Engineer: The target is an AraC-family transcriptional regulator from Dyadobacter: MINGDESPRYPPVRHDHRQIDDRKRASLLDVMETNYMYNLSLEEYARISNRSLATFKRQFKSLFYTTPGKWLMARRLDYALLMLRTTRKNINEITLECGFENSSHFSRVFKERFGTSPLNYRKSRRAAI

The starting minibinder is: DEYFLRKAMRYVKLYVRSEDPKVYRELEEYVKANGYEDLWPEFQNQIKGMLGEKRYRELMARQ

Folding the sequences together gives this model.
Amino acid sequence: MINGDESPRYPPVRHDHRQIDDRKRASLLDVMETNYMYNLSLEEYARISNRSLATFKRQFKSLFYTTPGKWLMARRLDYALLMLRTTRKNINEITLECGFENSSHFSRVFKERFGTSPLNYRKSRRAAI
Amino acid sequence: DEYFLRKAMRYVKLYVRSEDPKVYRELEEYVKANGYEDLWPEFQNQIKGMLGEKRYRELMARQ
């Protein structure tokens, strides 16, 4: 199912007295969150956000206090953890759907972040108590 | 299954955009009602990742 015409109408970005700069943050987050599962280059993320690569990197760091590459990796891995628990998808399917190029790389960085392999994580949750 | 996660993430995105406490509670109830209450911290991590830690802390203090 292709979601080209299935765009839910979102509430407007709020404009209360708290933080007008949150609009810039929300716009950049929307680009990243909507696209993190695609294996896009940083130039492509910058282009989607209507920014040069240099501006994109600078603004991202100032708003999120991390690099876009580290942010993407963490988001993809956190989402993969949820998929391992809540779906029946195999490791290869999860790898690709979370934007990783191959399962060897996925397993290594998943283990670095969570202390166990994706397969072991899934097995421990199925066998736990 | 895939339906659960897709709907839960729709709630996450809606909360991030609206910052409406009712949406936060609905997400929590949905997660727990489907037997995934032990994953609630991971859904909170999804929200925090999208908002950033400072804004997340501000909103949690209000709720």

Analyst: All structures and binding effects here are computed predictions, not measurements.

Engineer: What does K13A/E42R do to the binder?

Analyst: Predicted affinity is much lower, with no reliable binding pose. In the parent sequence, K13 in helix 1 forms a salt bridge with target E33, and E42 in helix 3 lies against target L81 and L82. Losing the bridge or reversing the charge could be responsible.

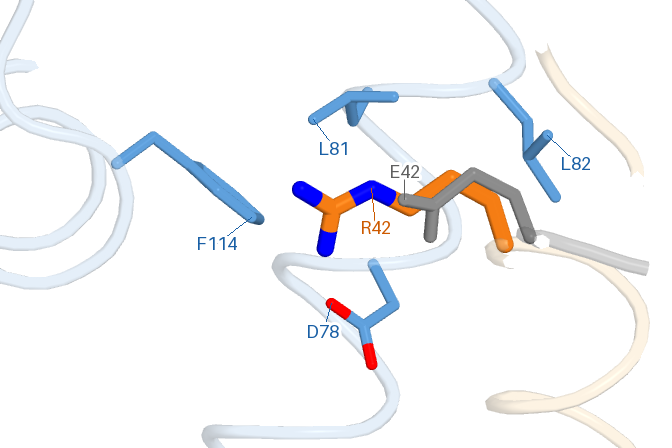
E42R near target D78, L81, L82 and F114, with the old side chain gray, the new one orange and target residues blue. Only one of the repeated predictions is pictured each time, with dashes for its possible hydrogen bonds; the text goes by what most predictions agree on, which may be fewer bonds.

Engineer: How about N45R, in helix 3?

Analyst: It is expected to enhance affinity. Asparagine has no lasting contact, whereas arginine reaches target D78, where its length and positive charge plausibly suit the acidic side chain. This mutant becomes the parent sequence.

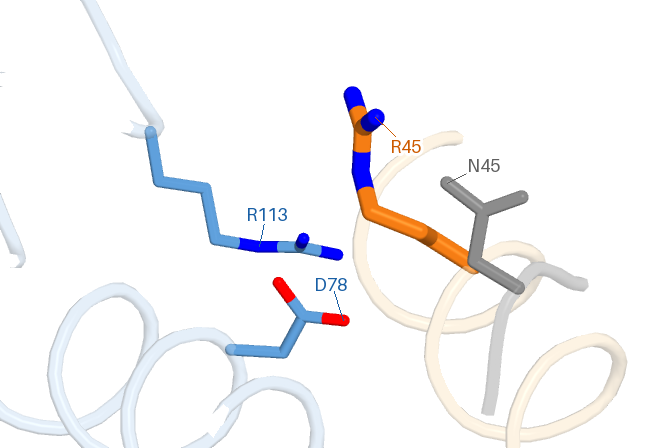
N45R with target D78 and R113.

Engineer: And K7R/R10L/Y11F, in helix 1?

Analyst: Predicted affinity drops sharply. None of these positions touches the target consistently before or after, so the contacts don't explain the loss.

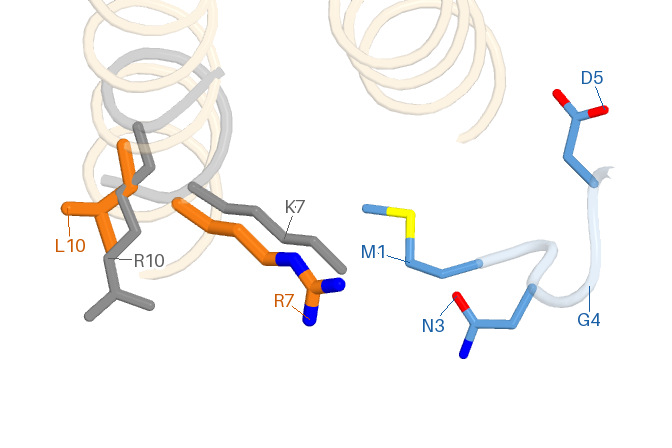
K7R and R10L with target M1, N3, G4 and D5.

Engineer: What happens with Q46M/M50F, in helix 3?

Analyst: Predicted affinity is higher, and both swaps carry forward. Position 46 gives up a hydrogen bond to target R75, but stays against target D78 and adds target Y36 and Y79. F50 keeps methionine's contacts with target E33, W71 and R75, and adds target L29 and Y36. Broader nonpolar contact with this aromatic patch may help, though the swaps' contributions aren't separated here.

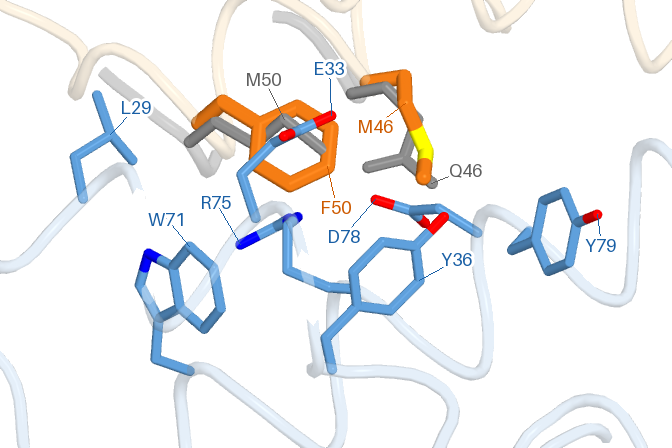
M50F and Q46M with target L29, E33, Y36, W71, R75, D78 and Y79.

Engineer: What about M9L/R45K/F50M?

Analyst: These are expected to reduce affinity greatly. L9 still meets target Y79, but the shorter K45 loses target D78 and only grazes target R75. M50 loses target L29, Y36 and W71. Thinner contact along helix 3 is a possible cause.

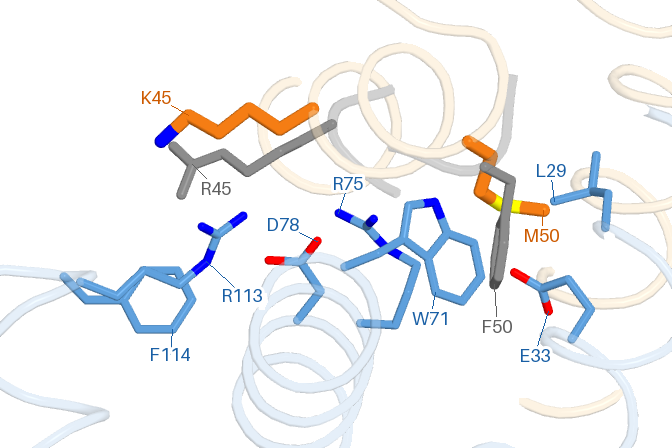
F50M and R45K with target L29, E33, W71, R75, D78, R113 and F114.

Engineer: Does M46F/R62Q change anything?

Analyst: Predicted affinity is about the same, so the parent sequence stays. F46 adds target L82 to methionine's contacts, while binder L5 loses target Y79 and binder R45 loses target D78, perhaps cancelling any gain. Position 62, in helix 4, has no persistent contact either way.

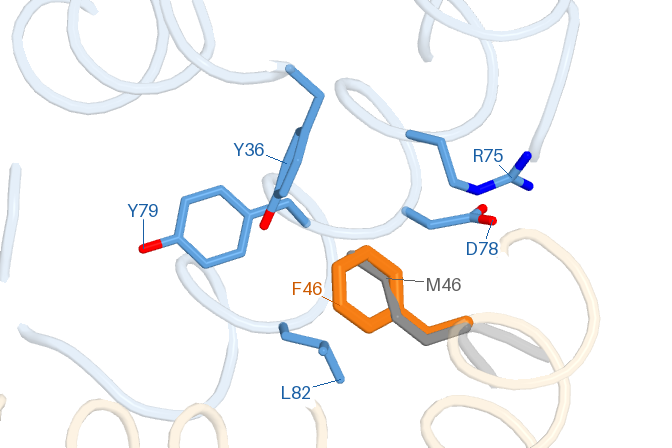
M46F with target Y36, R75, D78, Y79 and L82.

Engineer: How does E2D/V16I/E42V fare?

Analyst: Predicted affinity rises, making this the parent sequence. D2, in the opening loop, preserves the salt bridge to target K89, and I16 still rests on target L29. V42 touches target D78, L81 and L82, where glutamate touched only L81. Binder R45 also gains a salt bridge to target D78. Removing a negative charge beside that aspartate and two leucines may help, but no swap is isolated.

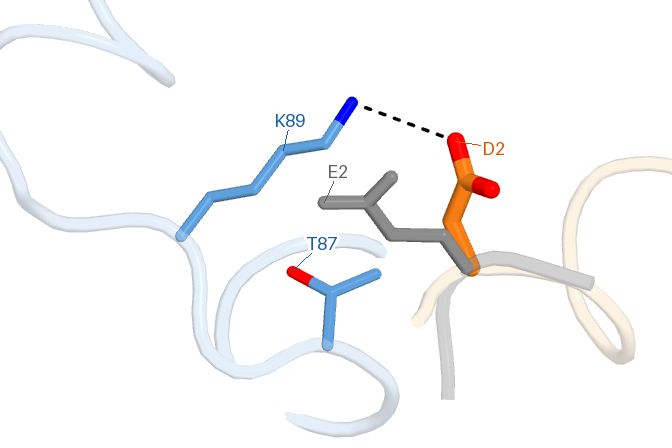
E2D with target T87 and K89.

Engineer: And V42T on its own?

Analyst: Predicted affinity is essentially unchanged, and valine stays. Threonine has a similar branched shape and meets the same target D78, L81 and L82, so the site apparently tolerates a hydroxyl.

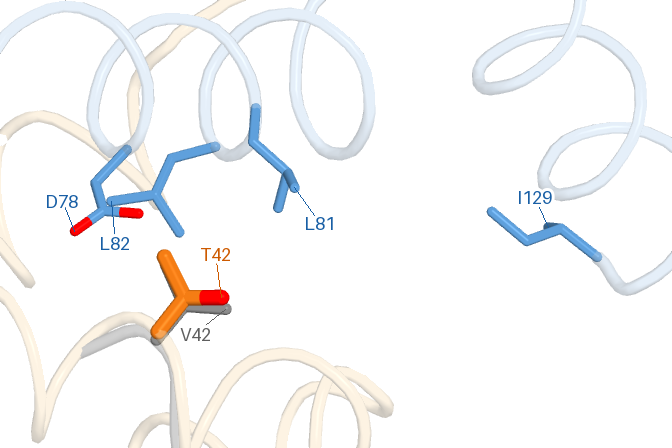
V42T with target D78, L81, L82 and I129.

Engineer: What comes of L39N/R45D/L51E, all in helix 3?

Analyst: Predicted affinity is far lower, and the binder shifts position. N39 stays against target L82 and makes hydrogen bonds to target R85 and Y121. D45 forms salt bridges with target R75 and R113, but puts a negative charge beside target D78, arginine's former partner. E51 loses the backbone hydrogen bond to target R25. New polar contacts need not make up for those they displace.

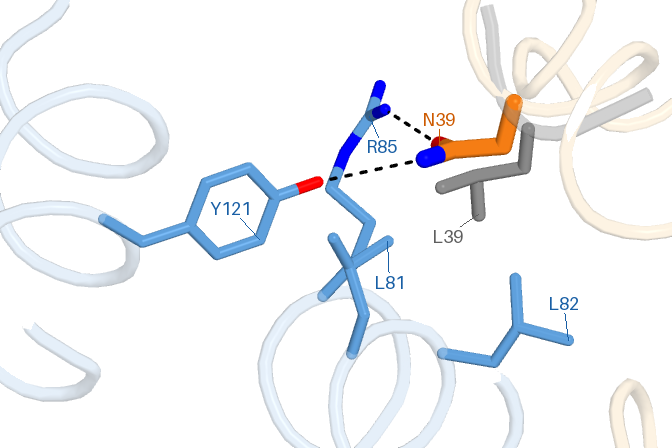
L39N with target L81, L82, R85 and Y121, the old binder overlaid on the new pose.

Engineer: What about F43Y/R45L/F50H?

Analyst: That mutant is expected to reduce affinity substantially. Y43, in helix 3, still contacts target L82, but L45 cannot form the salt bridge and hardly reaches target D78. H50 gains target L29 and a hydrogen bond to target E33, yet loses target Y36. The missing bridge or the more polar ring could account for the drop.

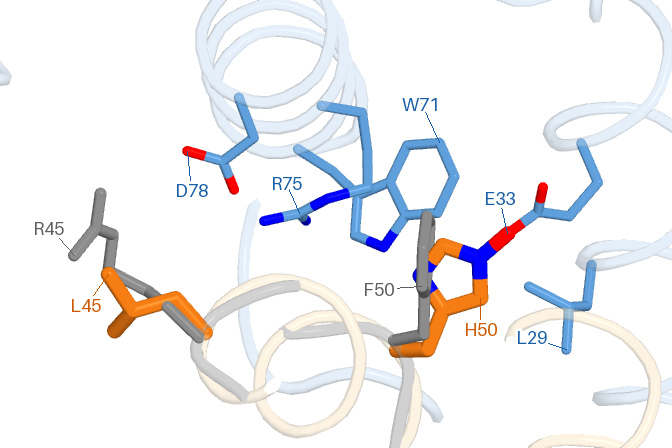
F50H and R45L with target L29, E33, W71, R75 and D78, the old binder overlaid on the new pose.

Engineer: And R45A/F50Y?

Analyst: Predicted affinity falls steeply, and the pose moves. A45 has no stable contact, while Y50 retains only target E33, losing target Y36, W71 and R75. Alanine cannot reach the aspartate, and tyrosine's hydroxyl may fit the aromatic patch poorly, but their effects are entangled.

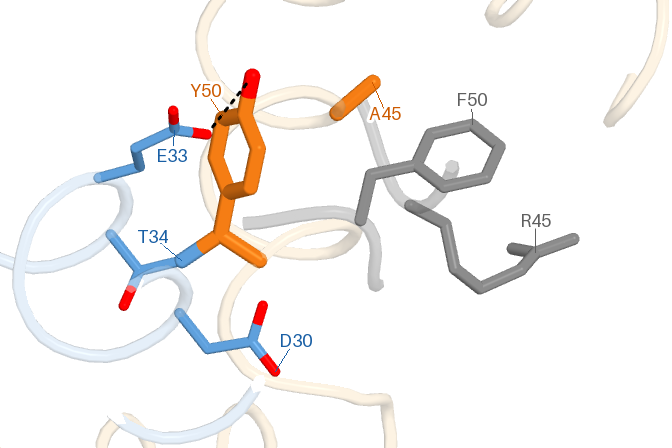
F50Y and R45A with target D30, E33 and T34, the old binder overlaid on the new pose.

Engineer: What does D38Q do, in helix 3?

Analyst: It leaves predicted affinity roughly level, and isn't kept. The salt bridge to target R85 gives way to contact with target A127, suggesting that this bridge is dispensable.

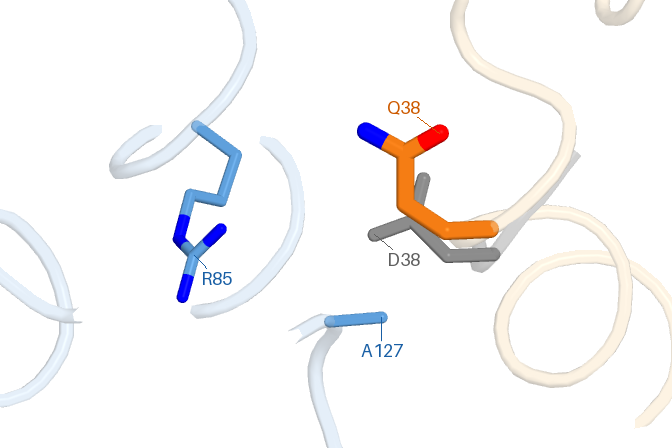
D38Q with target R85 and A127.

Engineer: What if M46Q restores the original glutamine?

Analyst: Predicted affinity is about the same, so methionine remains. Glutamine trades contact with target Y36 and Y79 for hydrogen bonds to the side chain and backbone of target R75. Either chemistry seems to serve, which hints that F50 supplied more of the earlier Q46M/M50F gain.

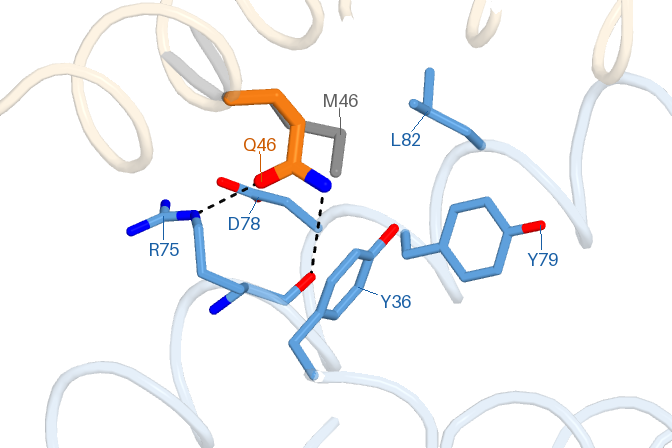
M46Q with target Y36, R75, D78, Y79 and L82.

Engineer: And F43Y alone?

Analyst: No real change in affinity is predicted, and F43 stays. Both rings lie against target L82. This points to R45L, F50H or both as the likelier trouble in the earlier triple mutant.

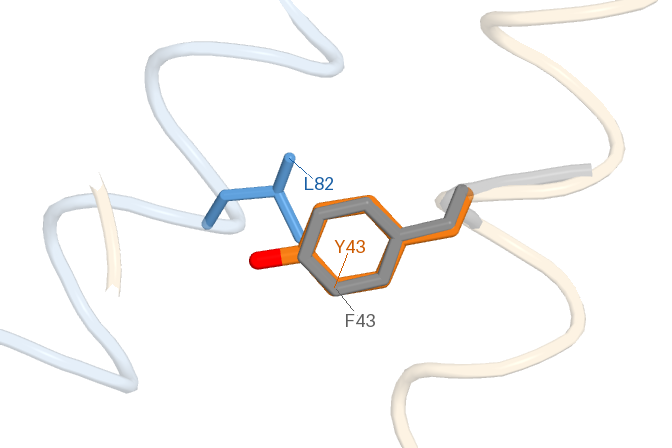
F43Y with target L82.

Engineer: How about F4L/P41Y/M46R?

Analyst: Predicted affinity is much lower, and no dependable pose emerges. In the parent sequence, F4 in helix 1 rests on target T86, P41 in helix 3 brushes target I129, and M46 meets target Y36, D78 and Y79. A smaller residue at 4, a bulky one at 41 or a positive charge at 46 could each disturb the fit.

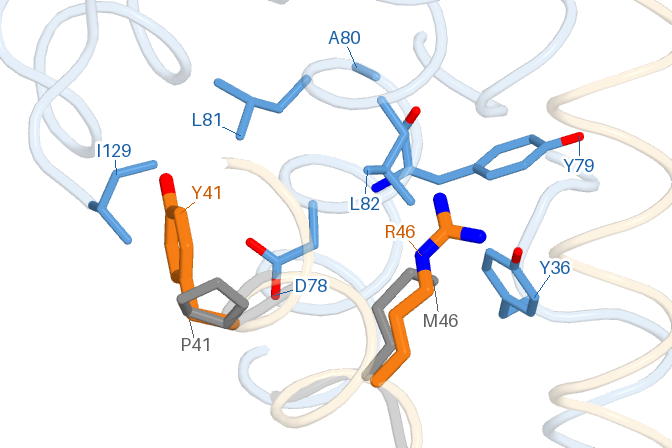
M46R and P41Y with target Y36, D78, Y79, A80, L81, L82 and I129, the mutant overlaid on the earlier design's pose.

Engineer: What happens with K13Y/F50M/L51A?

Analyst: Predicted affinity holds about steady, and the parent sequence stands. Y13 replaces the salt bridge with hydrogen bonds to target E33 and R75. M50 touches only target L29 and R75, while A51 keeps the backbone hydrogen bond to target R25, which needs no leucine side chain. Tyrosine may offset the lost ring at 50, so F50 is not essential in every setting.

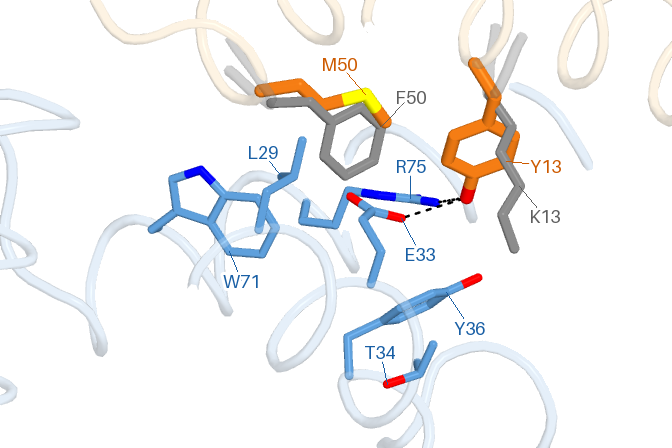
F50M and K13Y with target L29, E33, T34, Y36, W71 and R75.

Engineer: And Y36L/L51D, in the binder's helix 3?

Analyst: These are expected to reduce affinity markedly, with a shifted pose. Binder L36 keeps target R85 but loses target T86. D51 touches target Y65 instead of bonding to target R25. Both mutants with an acid at 51 lose that bond and move, suggesting a poor fit, though each carries other swaps.

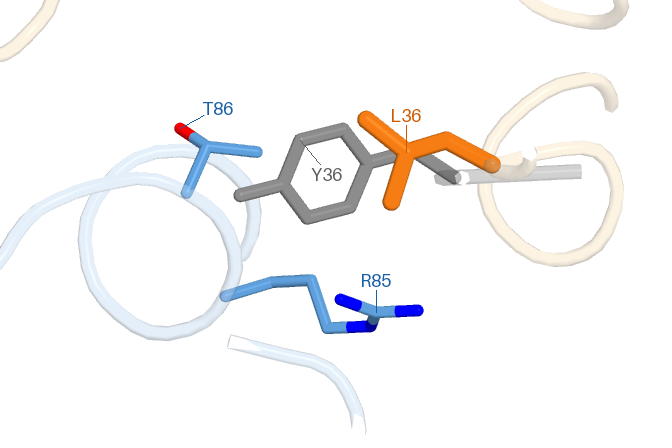
Binder Y36L with target R85 and T86.

Engineer: Which design comes out best overall?

Analyst: The one carrying E2D/V16I/E42V/N45R/Q46M/M50F, with much higher predicted affinity than the start and a confidently modelled interface: DDYFLRKAMRYVKLYIRSEDPKVYRELEEYVKANGYEDLWPVFQRMIKGFLGEKRYRELMARQ

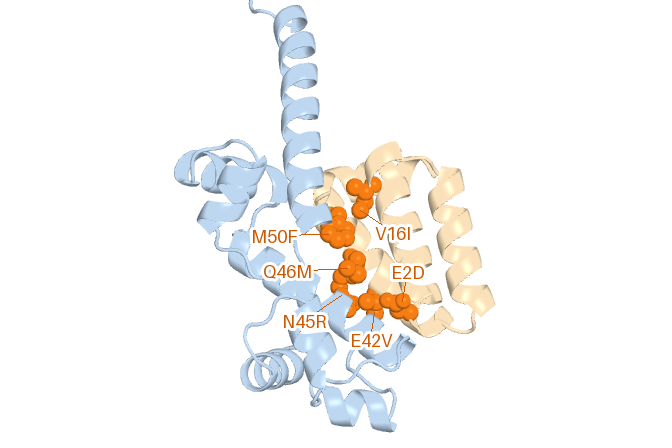
The final complex, with the target pale blue, the binder pale orange and side chains that differ from the start as orange spheres.

Engineer: What does this target want from a binder?

Analyst: The predictions favor a largely nonpolar face, with binder L5, M9, L39 and F43 covering target Y79, L82 and M83, and aromatic rings at binder 4 and 36 against target T86. Several of these positions are never varied alone, so their roles are inferred.

The clearest predicted preference is arginine at binder 45, facing target D78. The predictions also favor a small, uncharged residue at 42 and phenylalanine at 50 against target Y36, W71 and R75, although methionine serves alongside K13Y/L51A. Position 46 accepts methionine, glutamine or phenylalanine. Around the edge, an acid at binder 2 pairs with target K89, lysine or tyrosine at 13 engages target E33, and the backbone at 51 bonds to target R25.

They disfavor replacing R45, histidine or tyrosine at 50, acids at 51, and arginine at 42 or 46, though all that evidence comes from combined swaps. Even positions without target contacts call for care, since changing binder 7, 10 and 11 together sharply lowers predicted affinity.